Substitutions in a minibinder against a Natrinema protein

The target is the Halobacterial output domain-containing protein from Natrinema.

Target sequence: MVVTTQYDPHSEQTIVSRIVETVSNLAEQEVEELPPLYDSIDPEAVERLFRQSETQELKLIFQYCGYTIRVNATGTIAVEASHQ

Starting binder sequence: PSEKEIKKIYKKYFTKLVDILYGYHPKSSEKDFRKKVINALEEFGDEIKDIPGTDEAKEAIKEAIKELKKAEKIEEFIKEIKKFLKKLRKLIQ

Computed backbone of the complex, before any changes:
């Protein structure tokens, strides 16, 4: 199953919290119970890449909580179960 | 302020704390992380200090700041943040 959501890179909410909230919803776990993001990817680096990106070619793919996370510069976050 | 407006403030600080928590990297400054969390809770308390109907949140904030300042290990500090987030989520729901 693939869950897709949008984020606004110019909004108050960071891309990091949007990713975590999306995984929380799909996994049906409370956001505060998820493992730290830094075990999977450097959250500061993610924030820098997407906060200042103006290109449509930027894509980031990584694993978190057993999901494959795909993020692009157009504001799309796609979350899919890795082992299914 | 209406109950809806109060919950909007609660959601604002829930998101802010989630941003701080999940943006943390151990190779960055732990001191800065701790300070960001405490500052966010102090801002939260200041924003609601004169709003009637927020006593449970005020109590939770005061307790959280107290426990966070006592936490010597980063793991204990993070556990207290998560405990507070659970309480705040119930107030939003």
């Amino acid at each position: 199953m693939v869950v897709t959501t949008q984020y606004d890179p110019h909004s108050e909410q960071t891309i990091v919290s949007r990713i975590v909230e999306t995984v929380s919803n799909l996994a049906e776990q409370e956001v505060e119970e998820l493992p730290p993001l830094y075990d999977s990817i450097d959250p500061e680096a993610v924030e820098r890449l997407f906060r200042q990106s103006e290109t449509q070619e930027l894509k980031l793919i990584f694993q978190y909580c057993g999901y494959t996370i795909r993020v692009n510069a157009t504001g799309t976050i796609a979350v899919e179960a890795s082992h299914q | 302020p209406s109950e809806k407006e109060i919950k909007k403030i609660y959601k604002k600080y829930f998101t802010k704390l989630v941003d701080i928590l999940y943006g943390y990297h151990p190779k960055s400054s732990e001191k800065d992380f701790r300070k960001k969390v405490i500052n966010a809770l102090e801002e939260f308390g200041d924003e609601i200090k004169d709003i009637p109907g927020t006593d449970e949140a005020k109590e939770a904030i005061k307790e959280a700041i107290k426990e966070l300042k006592k936490a010597e290990k980063i793991e204990e500090f993070i556990k207290e943040i998560k405990k507070f987030l659970k309480k705040l989520r119930k107030l939003i729901q």

Every structure and binding effect described here is a computational prediction, not a measurement.

Benchmarked against the starting design, the D19E variant ranks about equally for predicted binding. Asp19, in the binder's first helix, hydrogen-bonds to the target's Thr14 and Ser17. The longer glutamate keeps the negative charge and rests against both residues without those bonds, which suggests that they contribute little when an acid makes them. The starting design remains the running best.

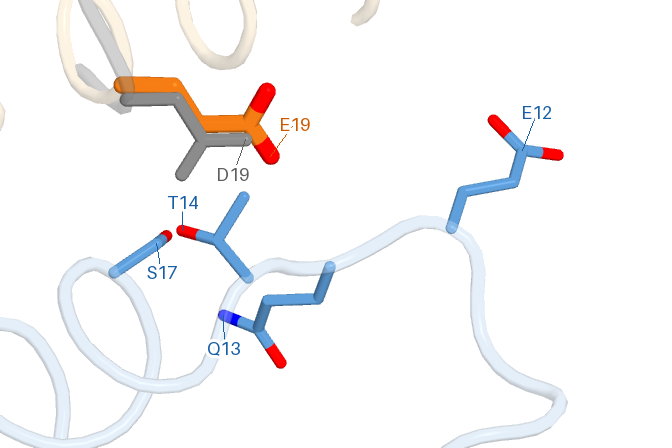
D19E beside target Thr14 and Ser17, with the old side chain gray, the new one orange and target residues blue. Throughout, dashed lines are the polar contacts of just the one model drawn; a bond that most other predictions lack is treated as absent in the text.

Under Y22W/Y24V, predicted binding is impaired. The binder's Tyr22, in the first helix, lies against target Val20 and Leu34 and hydrogen-bonds to the backbone of Val31 and Leu34, while its loop residue Tyr24 only grazes target Tyr38 and Pro43. The variant cannot be placed reliably on the target. Losing the Tyr22 hydroxyl is a plausible cause, but neither substitution is tested alone.

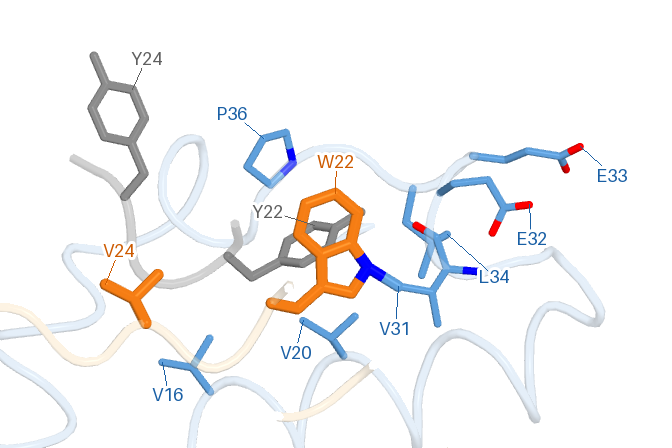
Y22W/Y24V with target Val20, Val31 and Leu34.

R89K is likely a setback. Arg89, in the binder's fourth helix, forms salt bridges with target Glu30 and Glu32, and with lysine there is no dependable model of the complex. Since the charge is unchanged, the reach and broad guanidinium group of arginine may be what allows it to span both acids.

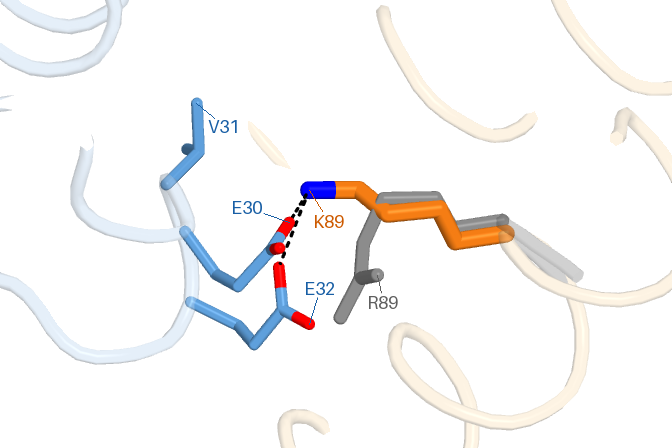
R89K near target Glu30 and Glu32.

Compared with the running best, Y22L/H25F ranks lower for predicted binding. Leucine cannot make the side-chain hydrogen bonds of binder Tyr22, and phenylalanine removes the polar character of His25, a binder loop residue that sits against target Tyr38, Asp42 and Pro43. Either change could be responsible, and the new contacts are uncertain.

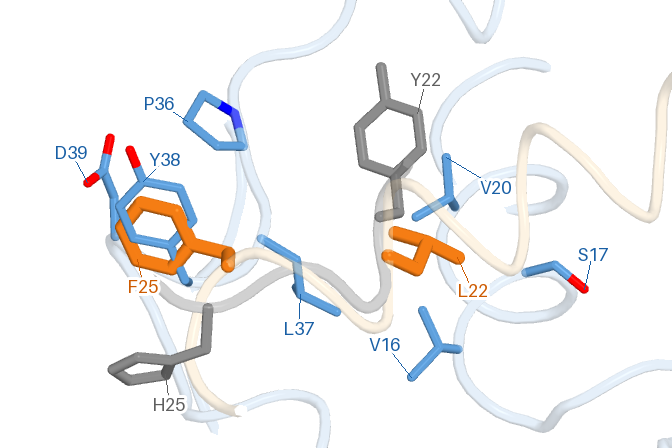
Y22L/H25F overlaid on the earlier pose, near target Val20, Pro36 and Tyr38.

Predicted binding under D19N is greatly improved. Like aspartate, the binder's Asn19 touches target Thr14 and hydrogen-bonds to Ser17, but it also bonds to the backbone of Glu12 and Thr14, and its own backbone bonds to Ser17. Nearby, binder Thr15 gains contact with target Glu12. An amide can donate hydrogen bonds to backbone carbonyls where a carboxylate cannot, and shedding a negative charge probably also suits this acidic target. This variant becomes the running best.

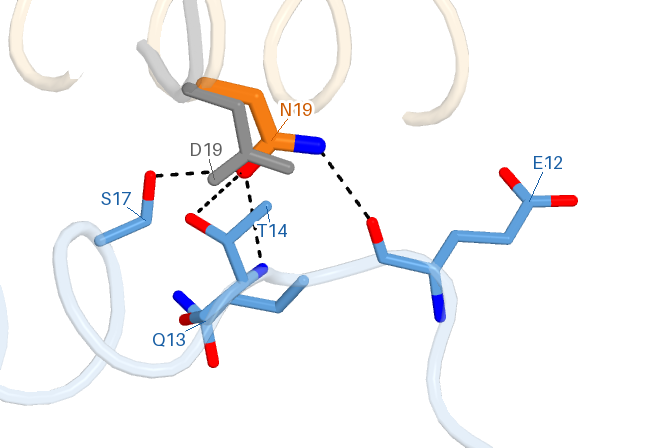
D19N among target Glu12, Thr14 and Ser17.

I38S is likely a wash. Position 38 lies in the binder's second helix, and neither isoleucine nor serine makes lasting contact with the target, which fits the lack of an effect. The substitution is not carried forward.

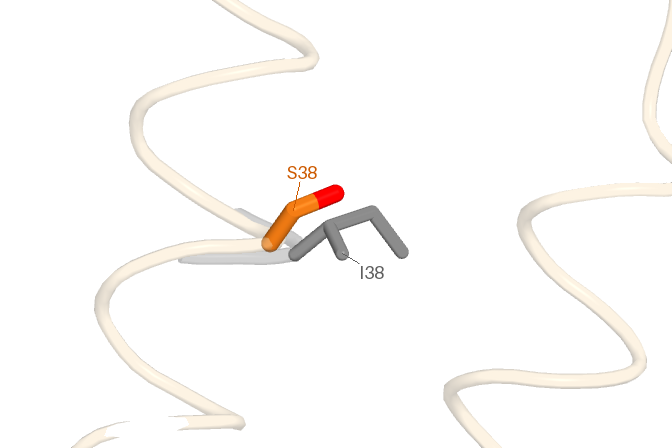
I38S, with no target residue close enough to draw.

Set against the running best, K82Y ranks higher for predicted binding. Lys82, in the binder's fourth helix, touches target Glu32 and hydrogen-bonds to the backbone of Leu34. Tyrosine does both and also reaches target Pro36. Elsewhere, binder Phe14 gains contact with target Glu32 and binder Tyr22 with target Pro36, while binder Val18 loses target Val31. Aromatic rings pack well against proline, which may explain the gain. K82Y joins D19N in the running best.

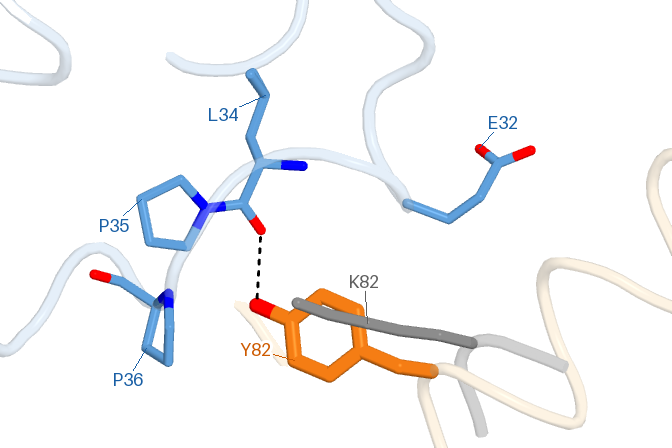
K82Y beside target Glu32, Leu34 and Pro36.

With K86N, modelled binding is severely impaired. The binder's Lys86, a helical turn further along, lies against target Glu32, whereas asparagine scarcely reaches Glu32 or Glu33. Binder Thr15 also loses contact with target Glu12. A long, positive side chain seems better suited to these glutamates than a short, neutral one.

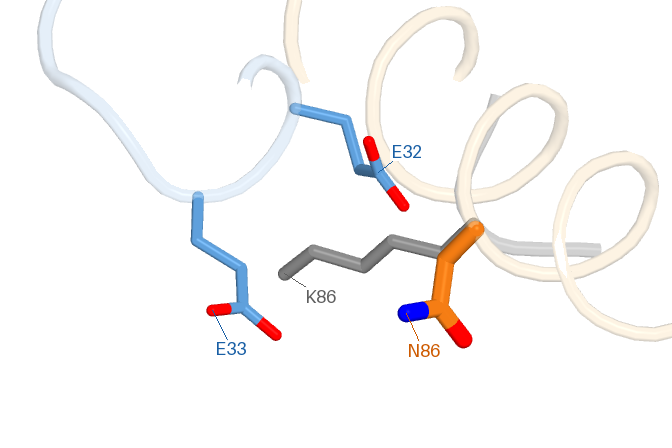
K86N next to target Glu32 and Glu33.

Y24H is predicted to be a major setback. In the running best, binder Tyr24 rests against target Tyr38, but histidine only brushes Tyr38, Pro43 and Glu44. The smaller, more polar ring probably cannot sustain the aromatic packing.

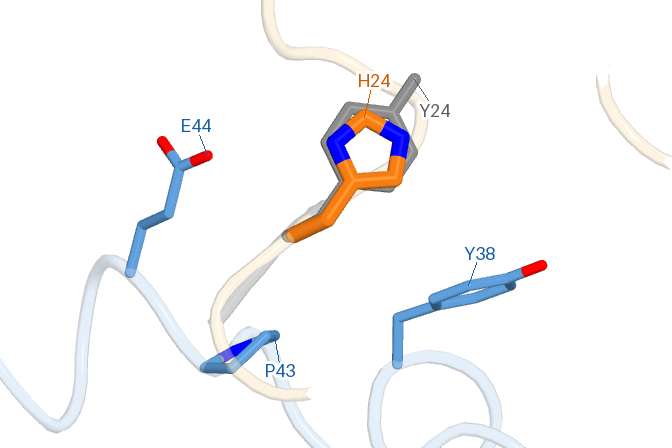
Y24H near target Tyr38, Pro43 and Glu44.

Relative to the running best, N19G/Y82K ranks lower for computed binding. Glycine gives up the hydrogen bonds of binder Asn19, and the restored lysine touches target Glu32 without engaging Pro36 or Leu34. Other contacts shift too: binder Lys12 meets target Glu12, binder Thr15 trades target Glu12 for Glu21, and binder Phe14 and Tyr24 lose their packing against target Glu32 and Tyr38, respectively. The cost cannot be divided between the substitutions.

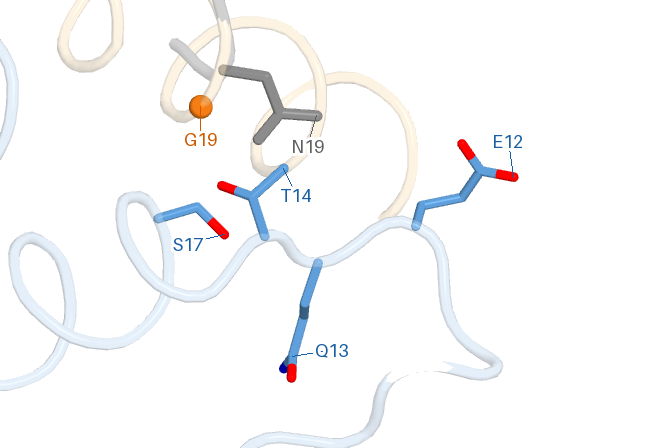
N19G with target Glu12, Thr14 and Ser17.

Under the reversion N19D, predicted binding is sharply impaired. The binder's aspartate still touches target Thr14 and bonds to Ser17, but the bonds to the backbone of Glu12 and Thr14 disappear, as does the contact between binder Thr15 and target Glu12. Because the side chains are nearly the same shape, this supports the idea that the neutral amide is what matters.

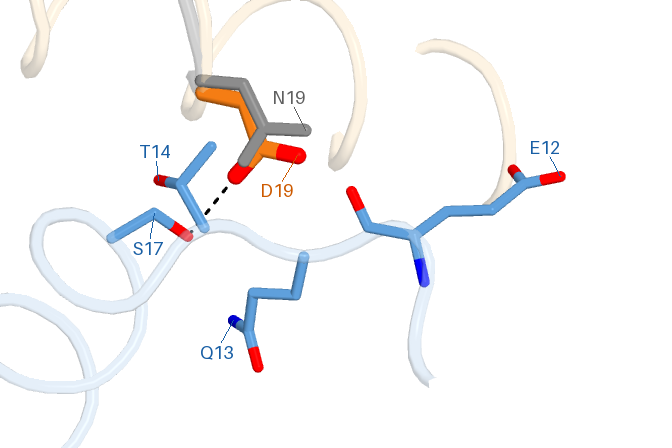
N19D beside target Glu12, Thr14 and Ser17.

Y24R is likely a large setback. It removes the binder ring that lies against target Tyr38, and no trustworthy arrangement of the complex emerges. Together with Y24H, this suggests that the site prefers tyrosine, and that positive charge does not help everywhere on an acidic target.

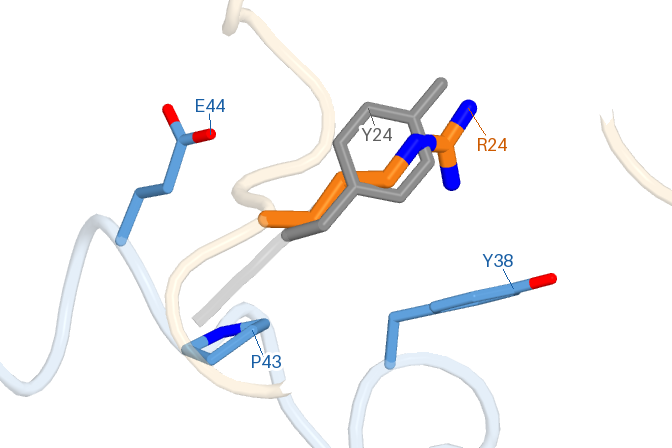
Y24R overlaid on the earlier pose, near target Tyr38 and Glu44.

Benchmarked against the running best, H25F/Q93N ranks far lower for predicted binding. Binder His25 contacts target Tyr38, Asp42, Pro43 and Glu44, while the binder's last residue, Gln93, only skims target Glu30. The variant's placement is unresolved. Both variants containing H25F fare poorly, so a nonpolar ring may be unwelcome beside these acids, although neither isolates it.

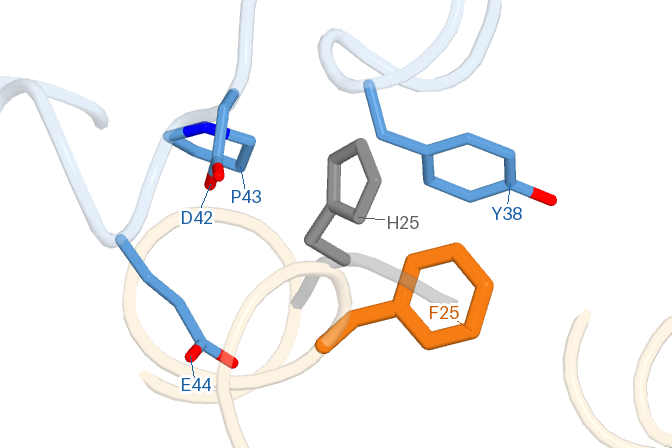
H25F overlaid on the earlier pose, near target Asp42, Pro43 and Glu44.

When R89K is tried on the present running best, predicted binding is heavily impaired. Binder Arg89 still bridges target Glu30 and Glu32, and the lysine variant again has no reliable placement. The repeat strengthens the inference that charge alone is not enough here.

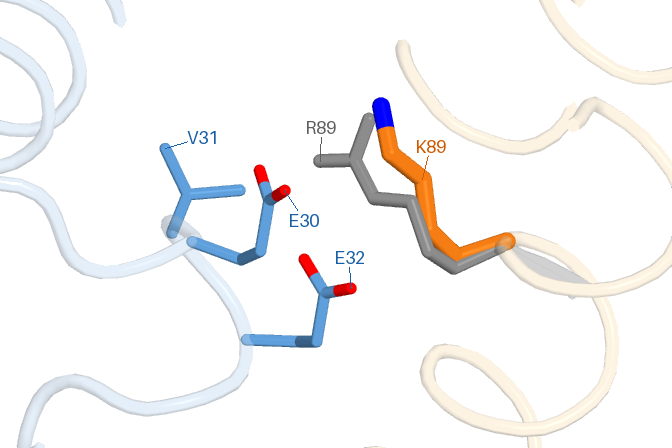
R89K overlaid on the earlier pose, beside target Glu30 and Glu32.

N19Q/L85K is expected to be a serious setback. Glutamine keeps the amide of binder Asn19 but is longer, so it may overshoot the target backbone at Glu12 and Thr14. In the binder's fourth helix, lysine replaces Leu85, which sits against target Glu32. The modelled complex is too uncertain to show new contacts, and either substitution could be at fault.

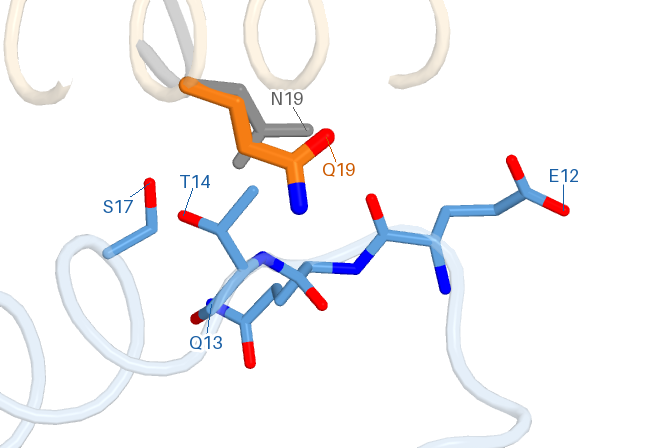
N19Q overlaid on the earlier pose, near target Glu12, Thr14 and Ser17.

Against the running best, R89E/Q93R ranks far lower for modelled binding. The binder's Glu89 puts negative charge beside target Glu30 and Glu32, where arginine made salt bridges. Binder Arg93 finds no steady partner, and binder Phe14 loses contact with target Val31. Repulsion at position 89 is the likeliest explanation, though it is not tested separately.

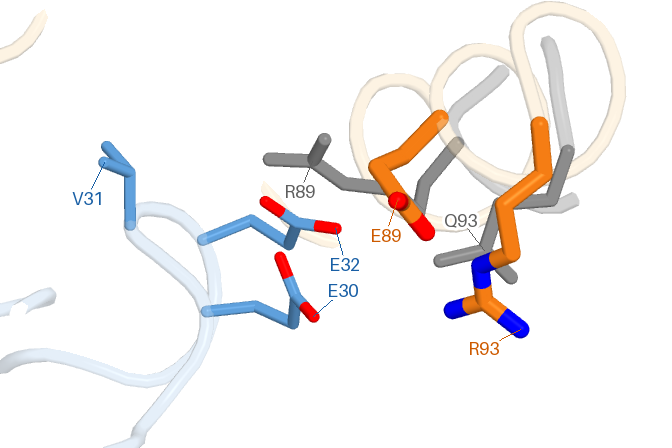
R89E/Q93R with target Glu30, Val31 and Glu32.

Under T15L/H25S, predicted binding is improved. In the binder's first helix, Leu15 touches target Glu12 and Gln13, as threonine did. In the loop, binder Ser25 gives up the broad packing of histidine, keeps contact with target Glu44 and gains a hydrogen bond to Asp42. A small hydroxyl may suit this acidic spot, and leucine may offer more packing surface, but the credit cannot be assigned to either. Both enter the running best.

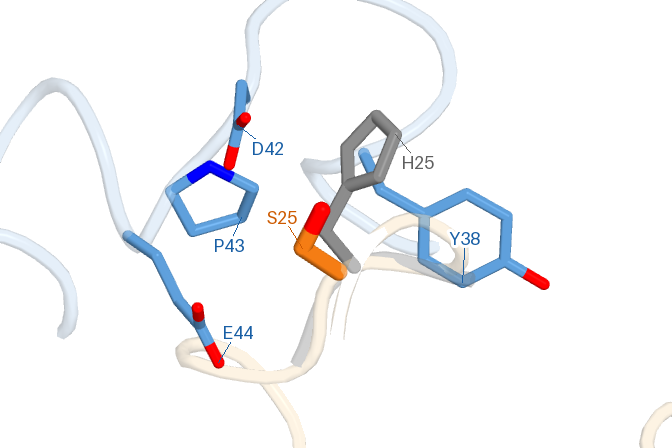
H25S beside target Asp42 and Glu44.

N19H is likely a substantial setback. Binder Asn19 hydrogen-bonds to the target backbone at Glu12 and Thr14 and to the side chains of Thr14 and Ser17, whereas the histidine variant cannot be positioned with confidence. Histidine can also donate and accept hydrogen bonds, but its bulkier ring probably does not match this geometry.

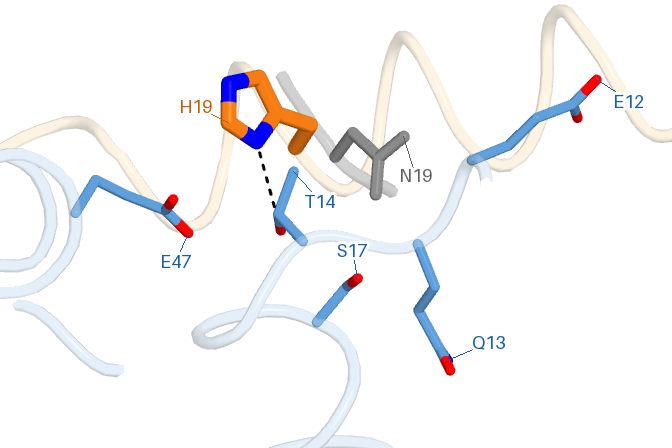
N19H among target Glu12, Thr14 and Ser17.

The best design overall is D19N/K82Y/T15L/H25S. It ranks far above the start for predicted binding, and its interface is modelled with confidence.

Final binder sequence: PSEKEIKKIYKKYFLKLVNILYGYSPKSSEKDFRKKVINALEEFGDEIKDIPGTDEAKEAIKEAIKELKKAEKIEEFIKEIYKFLKKLRKLIQ

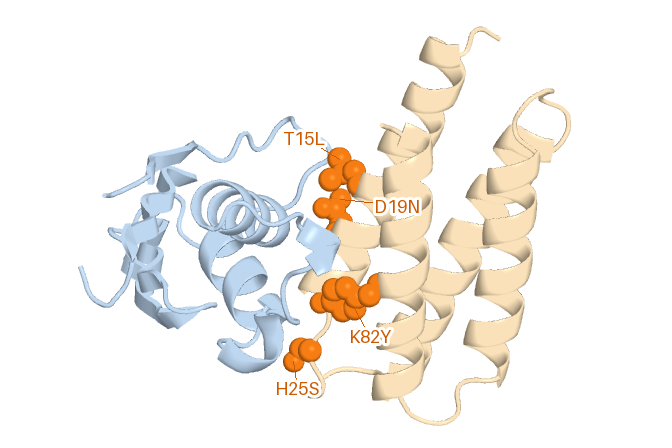
The final complex, with the target pale blue, the binder pale orange and side chains that differ from the start as orange spheres.

The predictions favor a binder that hydrogen-bonds to the target's exposed backbone and meets its acids with well-fitted side chains. In the binder's first helix, that means asparagine at 19 for target Glu12, Thr14 and Ser17, and probably tyrosine at 22 for the backbone of target Val31 and Leu34. In the loop, they favor tyrosine at 24 against target Tyr38 and serine at 25 beside target Asp42, the latter tested only with leucine at 15. In the fourth helix, they favor tyrosine at 82 against target Pro36, with the binder's Leu85, Lys86 and Arg89 covering the acidic stretch of target Glu30, Glu32 and Glu33.

The predictions disfavor an acid or histidine at binder position 19, histidine or arginine at 24, a short neutral side chain at 86, and even the conservative lysine at 89. Paired substitutions also argue, less firmly, against phenylalanine at 25, an acid at 89 and replacing the binder's Tyr22.